# Nanobody variants against a bacterial KTSC domain-containing protein

Target, a KTSC domain-containing protein from Bacteria: MSEHQQSTEEIKKVDHYLDSGFKIKYVYENLSGMFVEFARQEEVVLLQILTADARKYFSAKLQEQTLLQ

Starting nanobody, numbered sequentially along the chain: EVQLVESGGGLVQPGGSLRLSCAASRFPLKDYLAYWVRQAPGKGLEWVSEINQDGSTTKYPDSVKGRFTISRDNAKNTLYLQMNSLRPEDTAVYYCAAAKPISDSSFGQYYYYRGQGTLVTVSS

Structure prediction before any mutation:
């Protein structure tokens, strides 16, 4: 899978969870990448984000969620 | 219904040791990658160890490597963290977590459970 294809798929996953009513709960990084906890009620999904474009996209979405405080 | 419950936290002096336990209920921990993550006061989550499903592979960040040991007992549905040579910067709430890939076509997406945490305070 090309890096462009991978970043497109990662961005789609971020949008999928946000569009499904999940909120960003926690973000952390380790040696295997950036990890995002998405939560909806008691359901939690962990998404790994590897590509630079998807990390930038996610950061913009996190800032958007934070501004709605 | 599904739960991860941590125990074994407390107050310990620098250089001391603690062993944390994490009991999983109502799901088979053996099918999950298992983790310890921690949150220091006013900070974000930091992973501190990972162990694969059968316990054959463990991973640690440099900050704890050589001091912390993760293990699991799948027959008891339990995860452990042995913490040695503790330092004040290890003070945090420690959470047990478990993750299972949603599918092989959903790389990087996991069903995820995290407990409510146990507090470890390292202070003289």

All structures and the effects of all substitutions were predicted by computation rather than measured.

## Variant 1: G108R/Y112D

The change was G108R/Y112D, and the predicted verdict was destabilizing for binding. In the starting binder, CDR3 residues Gly108 and Tyr112 formed backbone hydrogen bonds with target strand residues Gln48 and Val44, respectively. Tyr112 also lay against target Glu37, Val44 and Leu46 and hydrogen-bonded to Glu37.

The variant could not be placed reliably. Aspartate may have repelled target Glu37, but neither substitution was isolated. The start remained the incumbent, or best design so far.

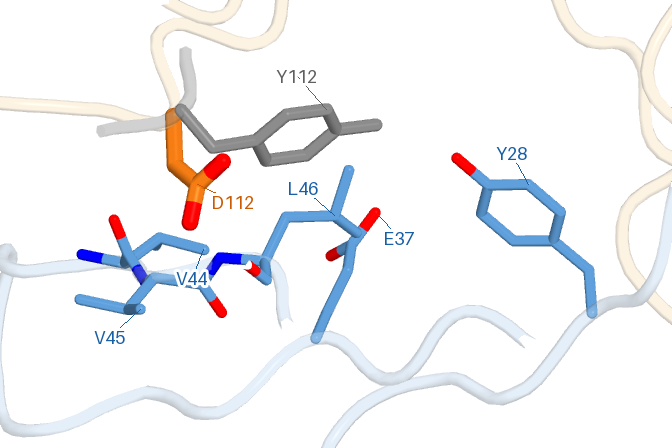
Y112D laid onto the earlier pose near target Glu37, Val44 and Leu46, with the old side chain gray, the new one orange and target residues blue. Only one of the repeated predictions is pictured each time, with dashes for its possible hydrogen bonds; the description keeps to bonds found in a majority of the models.

## Variant 2: Y112L

Set against the incumbent, Y112L was a stronger predicted binder. Leu112 gave up the hydrogen bond to target Glu37 but kept the backbone bond and the packing against Glu37, Val44 and Leu46. Elsewhere, binder Lys59 gained a hydrogen bond to target Ser32. A compact hydrophobic side chain apparently sufficed on this partly nonpolar patch. Y112L was carried forward.

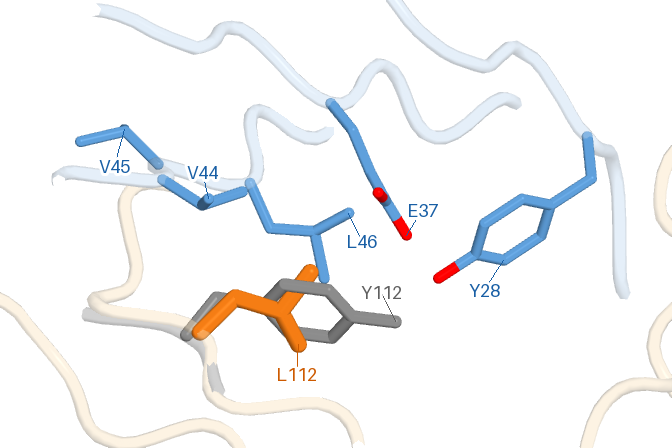
Y112L beside target Glu37, Val44 and Leu46.

## Variant 3: Y110F

The binder with Y110F was a stronger computed hit than the incumbent. Both rings at this CDR3 position rested on target Leu46, with the same backbone hydrogen bond to it. Framework residues Val37 and Leu45 picked up packing against target Tyr28. Removing the hydroxyl may have suited the nonpolar surroundings, although the unchanged local contacts did not explain the gain. Y110F was kept.

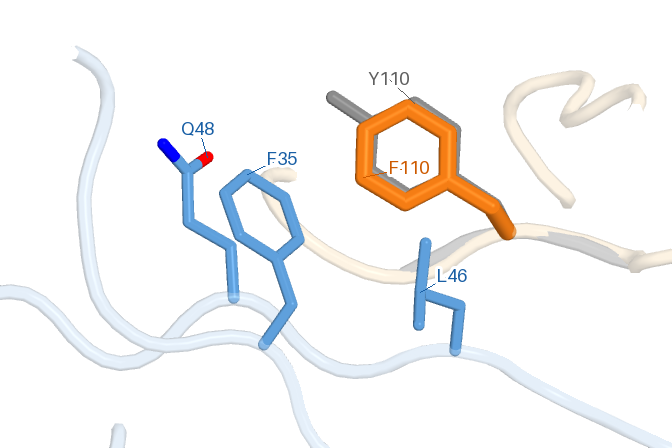
Y110F with target Phe35, Leu46 and Gln48.

## Variant 4: G108Y

Modelling suggested that G108Y greatly hindered recognition of the target. Binder Gly108 had paired with the backbone of target Gln48, whereas the variant yielded no trustworthy complex. Glycine fits tight spaces and backbone angles that other residues tolerate poorly, and either property might have mattered. The incumbent stood.

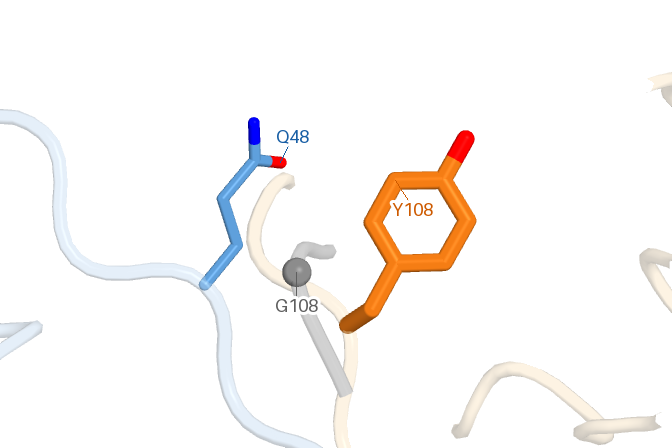
G108Y beside target Gln48.

## Variant 5: Q109E

For Q109E, the computed verdict was stabilizing for binding. In CDR3, Gln109 had rested against target helix residues Lys13 and Tyr17 and hydrogen-bonded to Tyr17. Glu109 preserved these contacts and added a salt bridge to Lys13. The likely benefit was a complementary charge delivered with almost no change in shape. Q109E joined the incumbent.

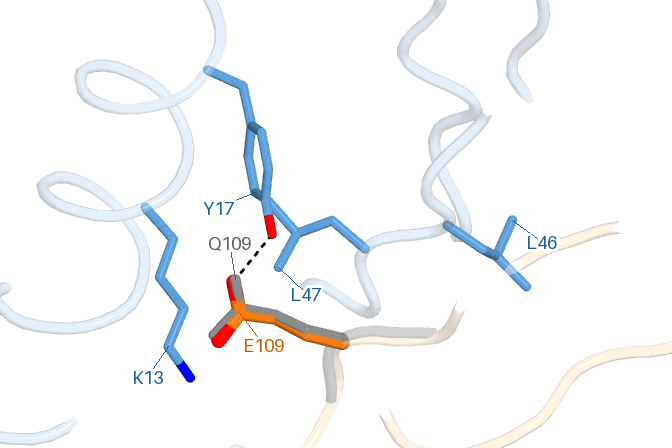
Q109E with target Lys13 and Tyr17.

## Variant 6: G108H

Compared with the incumbent, G108H was a weaker predicted binder. His108 retained the backbone pairing with target Gln48 and added packing and another hydrogen bond there. However, neighbouring binder Phe107 lost its backbone hydrogen bond to target Lys13. The extra contacts may have come at a cost to the loop's geometry, and Gly108 was retained.

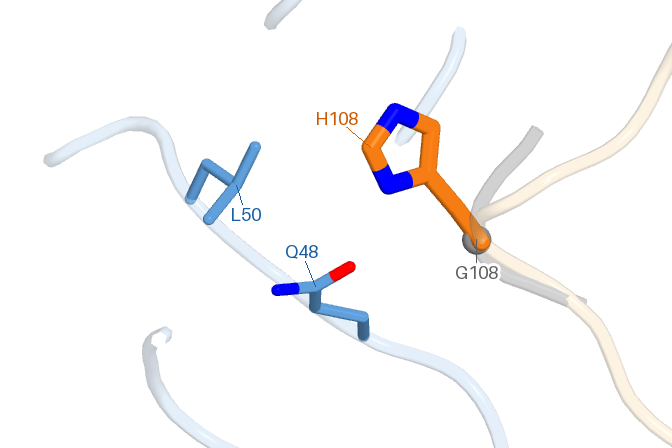
G108H near target Gln48 and Leu50.

## Variant 7: F107E

The binder with F107E was predicted to be a hit comparable to the incumbent. Glu107 lost the contact that the phenyl ring had made with target Leu50 but preserved the backbone hydrogen bond to target Lys13. This suggested that the backbone mattered more than the side chain at this CDR3 position. F107E was not adopted.

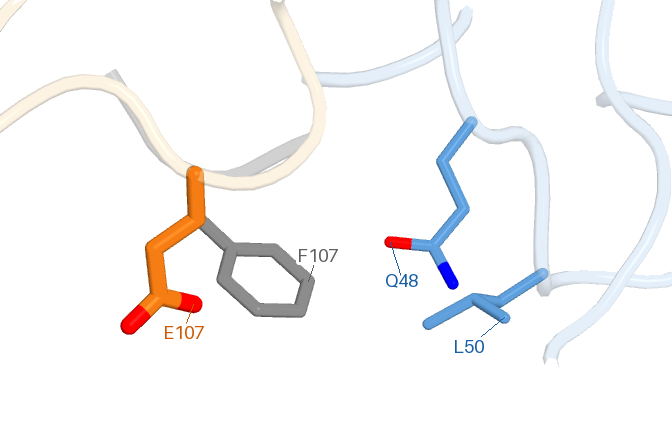
F107E near target Gln48 and Leu50.

## Variant 8: G108Y

The model indicated that G108Y, now alongside binder Glu109, severely hindered recognition. Tyr108 kept the backbone bond to target Gln48 and added packing against Gln48 and Leu50, while binder Phe107 lost its hydrogen bond to target Lys13. As with histidine, accommodating a ring appeared to cost more than its contacts returned. The incumbent was unchanged.

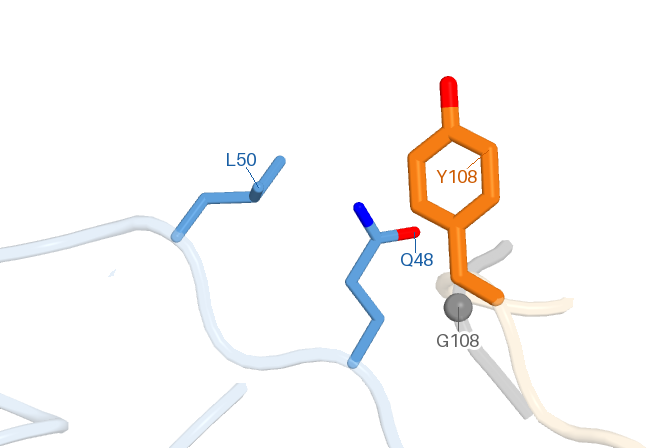
G108Y with target Gln48 and Leu50.

## Variant 9: F107P/F110W

The paired change F107P/F110W was computed to stabilize binding. Pro107 gave up contact with target Leu50 but maintained the backbone bond to target Lys13. Where binder Phe110 had covered only target Leu46, Trp110 spanned Phe35, Leu46 and Gln48, with its backbone pairing intact.

The larger indole plausibly buried more of the strand surface, and proline may have stiffened the loop, but their contributions were not separated. Both were carried forward.

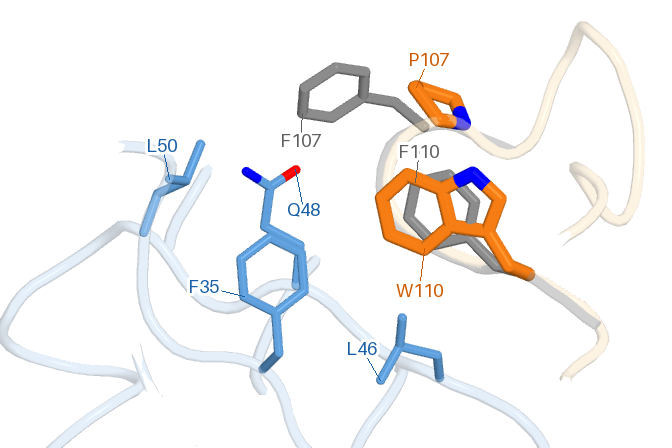
F107P/F110W with target Phe35, Leu46, Gln48 and Leu50.

## Variant 10: Y35Q/E50D

Set against the incumbent, Y35Q/E50D was an equivalent binder in the prediction. In CDR1, Gln35 preserved the tyrosine's hydrogen bond to target Tyr28 but not its packing. In CDR2, Asp50 only grazed target Asn30, as Glu50 had. Target Tyr28 lost contact with binder Val37 and gained it with binder Trp47, so the changes may have offset one another. Neither substitution was kept.

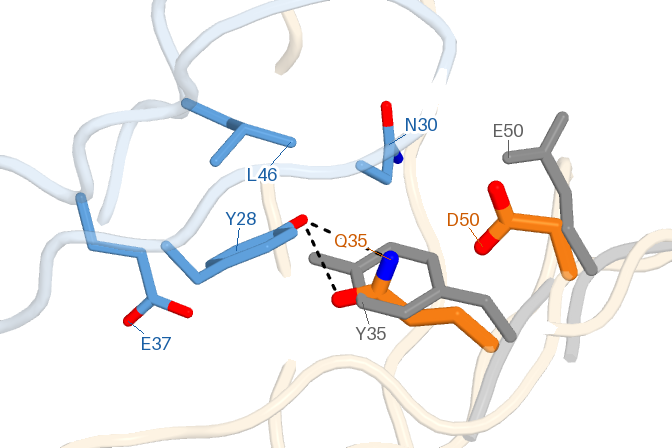
Y35Q/E50D near target Tyr28 and Asn30.

## Variant 11: G108Y

With G108Y on the Pro107/Trp110 background, the binder was a far weaker predicted hit. Tyr108 maintained the backbone bond to target Gln48 and leaned against that residue, while binder Lys59 gained a hydrogen bond to target Ser32. These contacts did not explain the drop. The bond from binder residue 107 to target Lys13 survived, so its loss could not be the general reason tyrosine fared badly. Gly108 stayed.

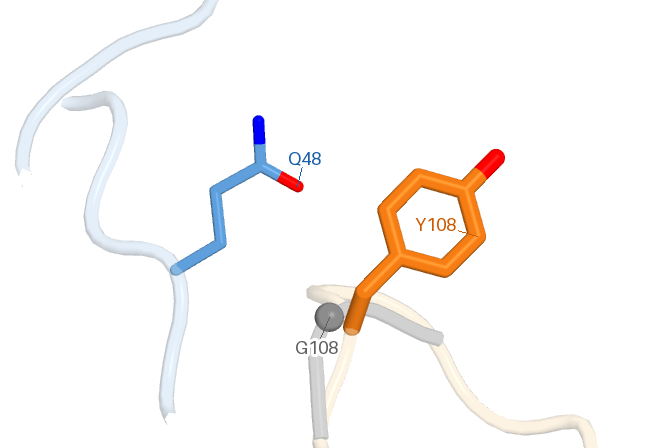
G108Y next to target Gln48.

## Variant 12: W110V

Modelling suggested that W110V sharply impaired recognition. Binder Trp110 had stretched across target Phe35, Leu46 and Gln48, and with valine no dependable binding arrangement emerged. A short, branched side chain probably could not cover the surface available to an aromatic ring. Trp110 was retained.

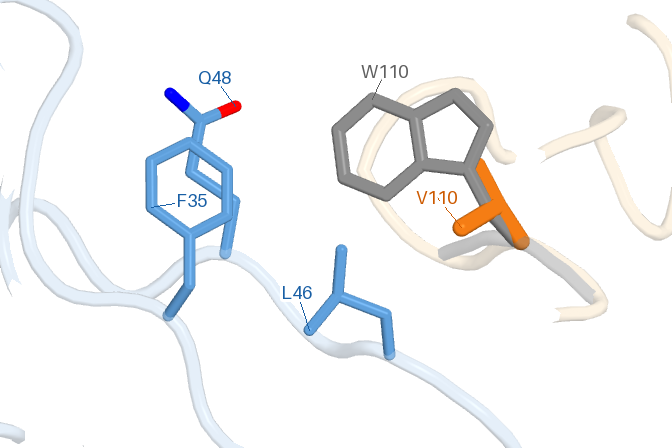
W110V with target Phe35, Leu46 and Gln48.

## Variant 13: G108H

For G108H on the Pro107/Trp110 background, the predicted verdict was destabilizing for binding. His108 again supplemented the backbone pairing with packing and a hydrogen bond to target Gln48. No lost contact accounted for the result, which was consistent with a conformational preference for glycine. The incumbent stood.

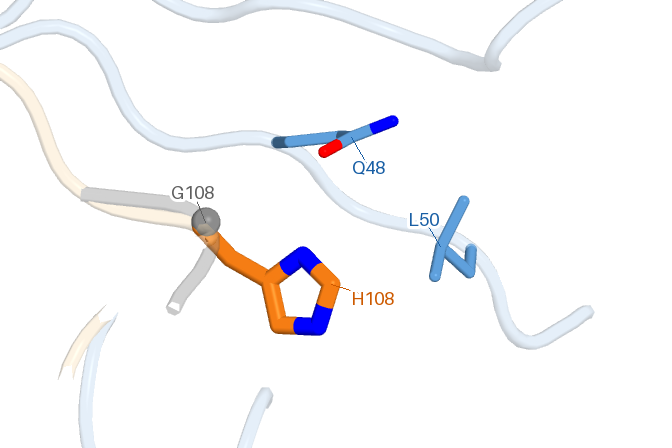
G108H beside target Gln48 and Leu50.

## Variant 14: P107D/E109L

Relative to the incumbent, P107D/E109L was a far weaker computed binder. Binder Pro107 and Glu109 had both engaged target Lys13, and Glu109 had also hydrogen-bonded to target Tyr17. The variant's placement was too uncertain to assign contacts. Leucine's inability to form a salt bridge or side-chain hydrogen bond was a plausible cause, although Asp107 could have contributed. Both were discarded.

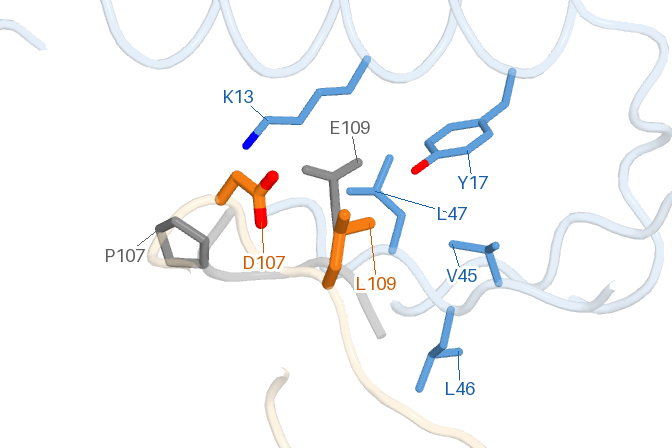
P107D/E109L with target Lys13, Tyr17 and Leu47.

## Variant 15: E109L

The binder with E109L alone was a much weaker predicted hit than the incumbent. Leu109 still lay against target Lys13 and Tyr17 and also reached Leu47, but the salt bridge and hydrogen bond were gone. This substitution was thus enough for a large loss without P107D, suggesting that hydrophobic contact could not replace the polar interactions. Glu109 stayed.

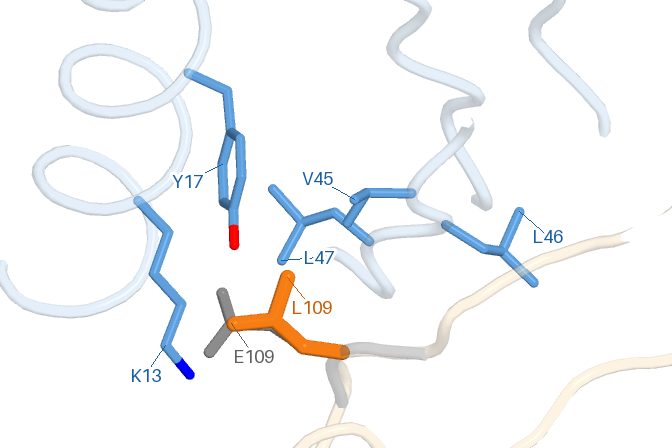
E109L beside target Lys13, Tyr17 and Leu47.

## Variant 16: Y35W

The model suggested that Y35W hindered recognition. Binder Tyr35 had both packed against and hydrogen-bonded to target Tyr28, whereas Trp35 contacted target Leu46 instead. Binder Val37 also lost its contact with Tyr28. Since glutamine had kept the hydrogen bond in a neutral double variant, disengagement from Tyr28 was the likely cost. Y35W was not adopted.

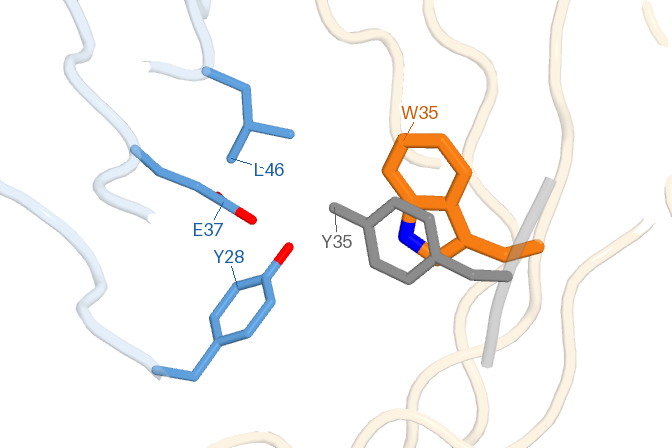
Y35W with target Tyr28, Glu37 and Leu46.

## Final design

The best design was variant 9, carrying F107P/Q109E/Y110W/Y112L relative to the start. It ranked far above the starting nanobody in predicted binding, and its interface was modelled with moderate confidence.

Final sequence: EVQLVESGGGLVQPGGSLRLSCAASRFPLKDYLAYWVRQAPGKGLEWVSEINQDGSTTKYPDSVKGRFTISRDNAKNTLYLQMNSLRPEDTAVYYCAAAKPISDSSPGEWYLYRGQGTLVTVSS

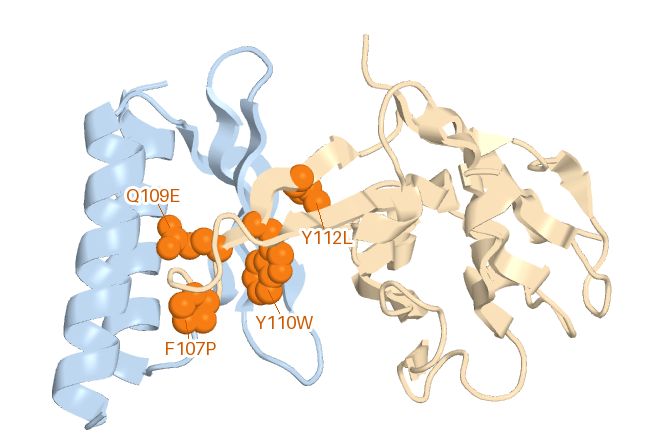
The whole final complex, with the target pale blue, the binder pale orange and side chains that differ from the start as orange spheres.

## What the predictions favored

The predictions favored a CDR3 running along a target strand, with binder residues 108, 110 and 112 bonded backbone to backbone with target Gln48, Leu46 and Val44. The preferred residues were glycine at 108, an aromatic at 110 (tryptophan in the best design) and a compact hydrophobic leucine at 112. Binder position 109 did best with glutamate, which paired with target Lys13 and Tyr17. Position 107 appeared more tolerant, reaching Lys13 through its backbone.

Outside CDR3, the best design engaged target Tyr28 through binder Tyr35, Val37 and Leu45, and a side chain at 35 that hydrogen-bonded to Tyr28 seemed preferable. Binder Trp47 and Ile102 touched target Asn30 and Val45, respectively, and binder Arg114 formed a salt bridge with target Glu37, though these three positions were never varied.

The predictions argued against bulk at binder position 108, a nonpolar residue at 109, a small side chain at 110 and tryptophan at 35, even where such substitutions made new contacts.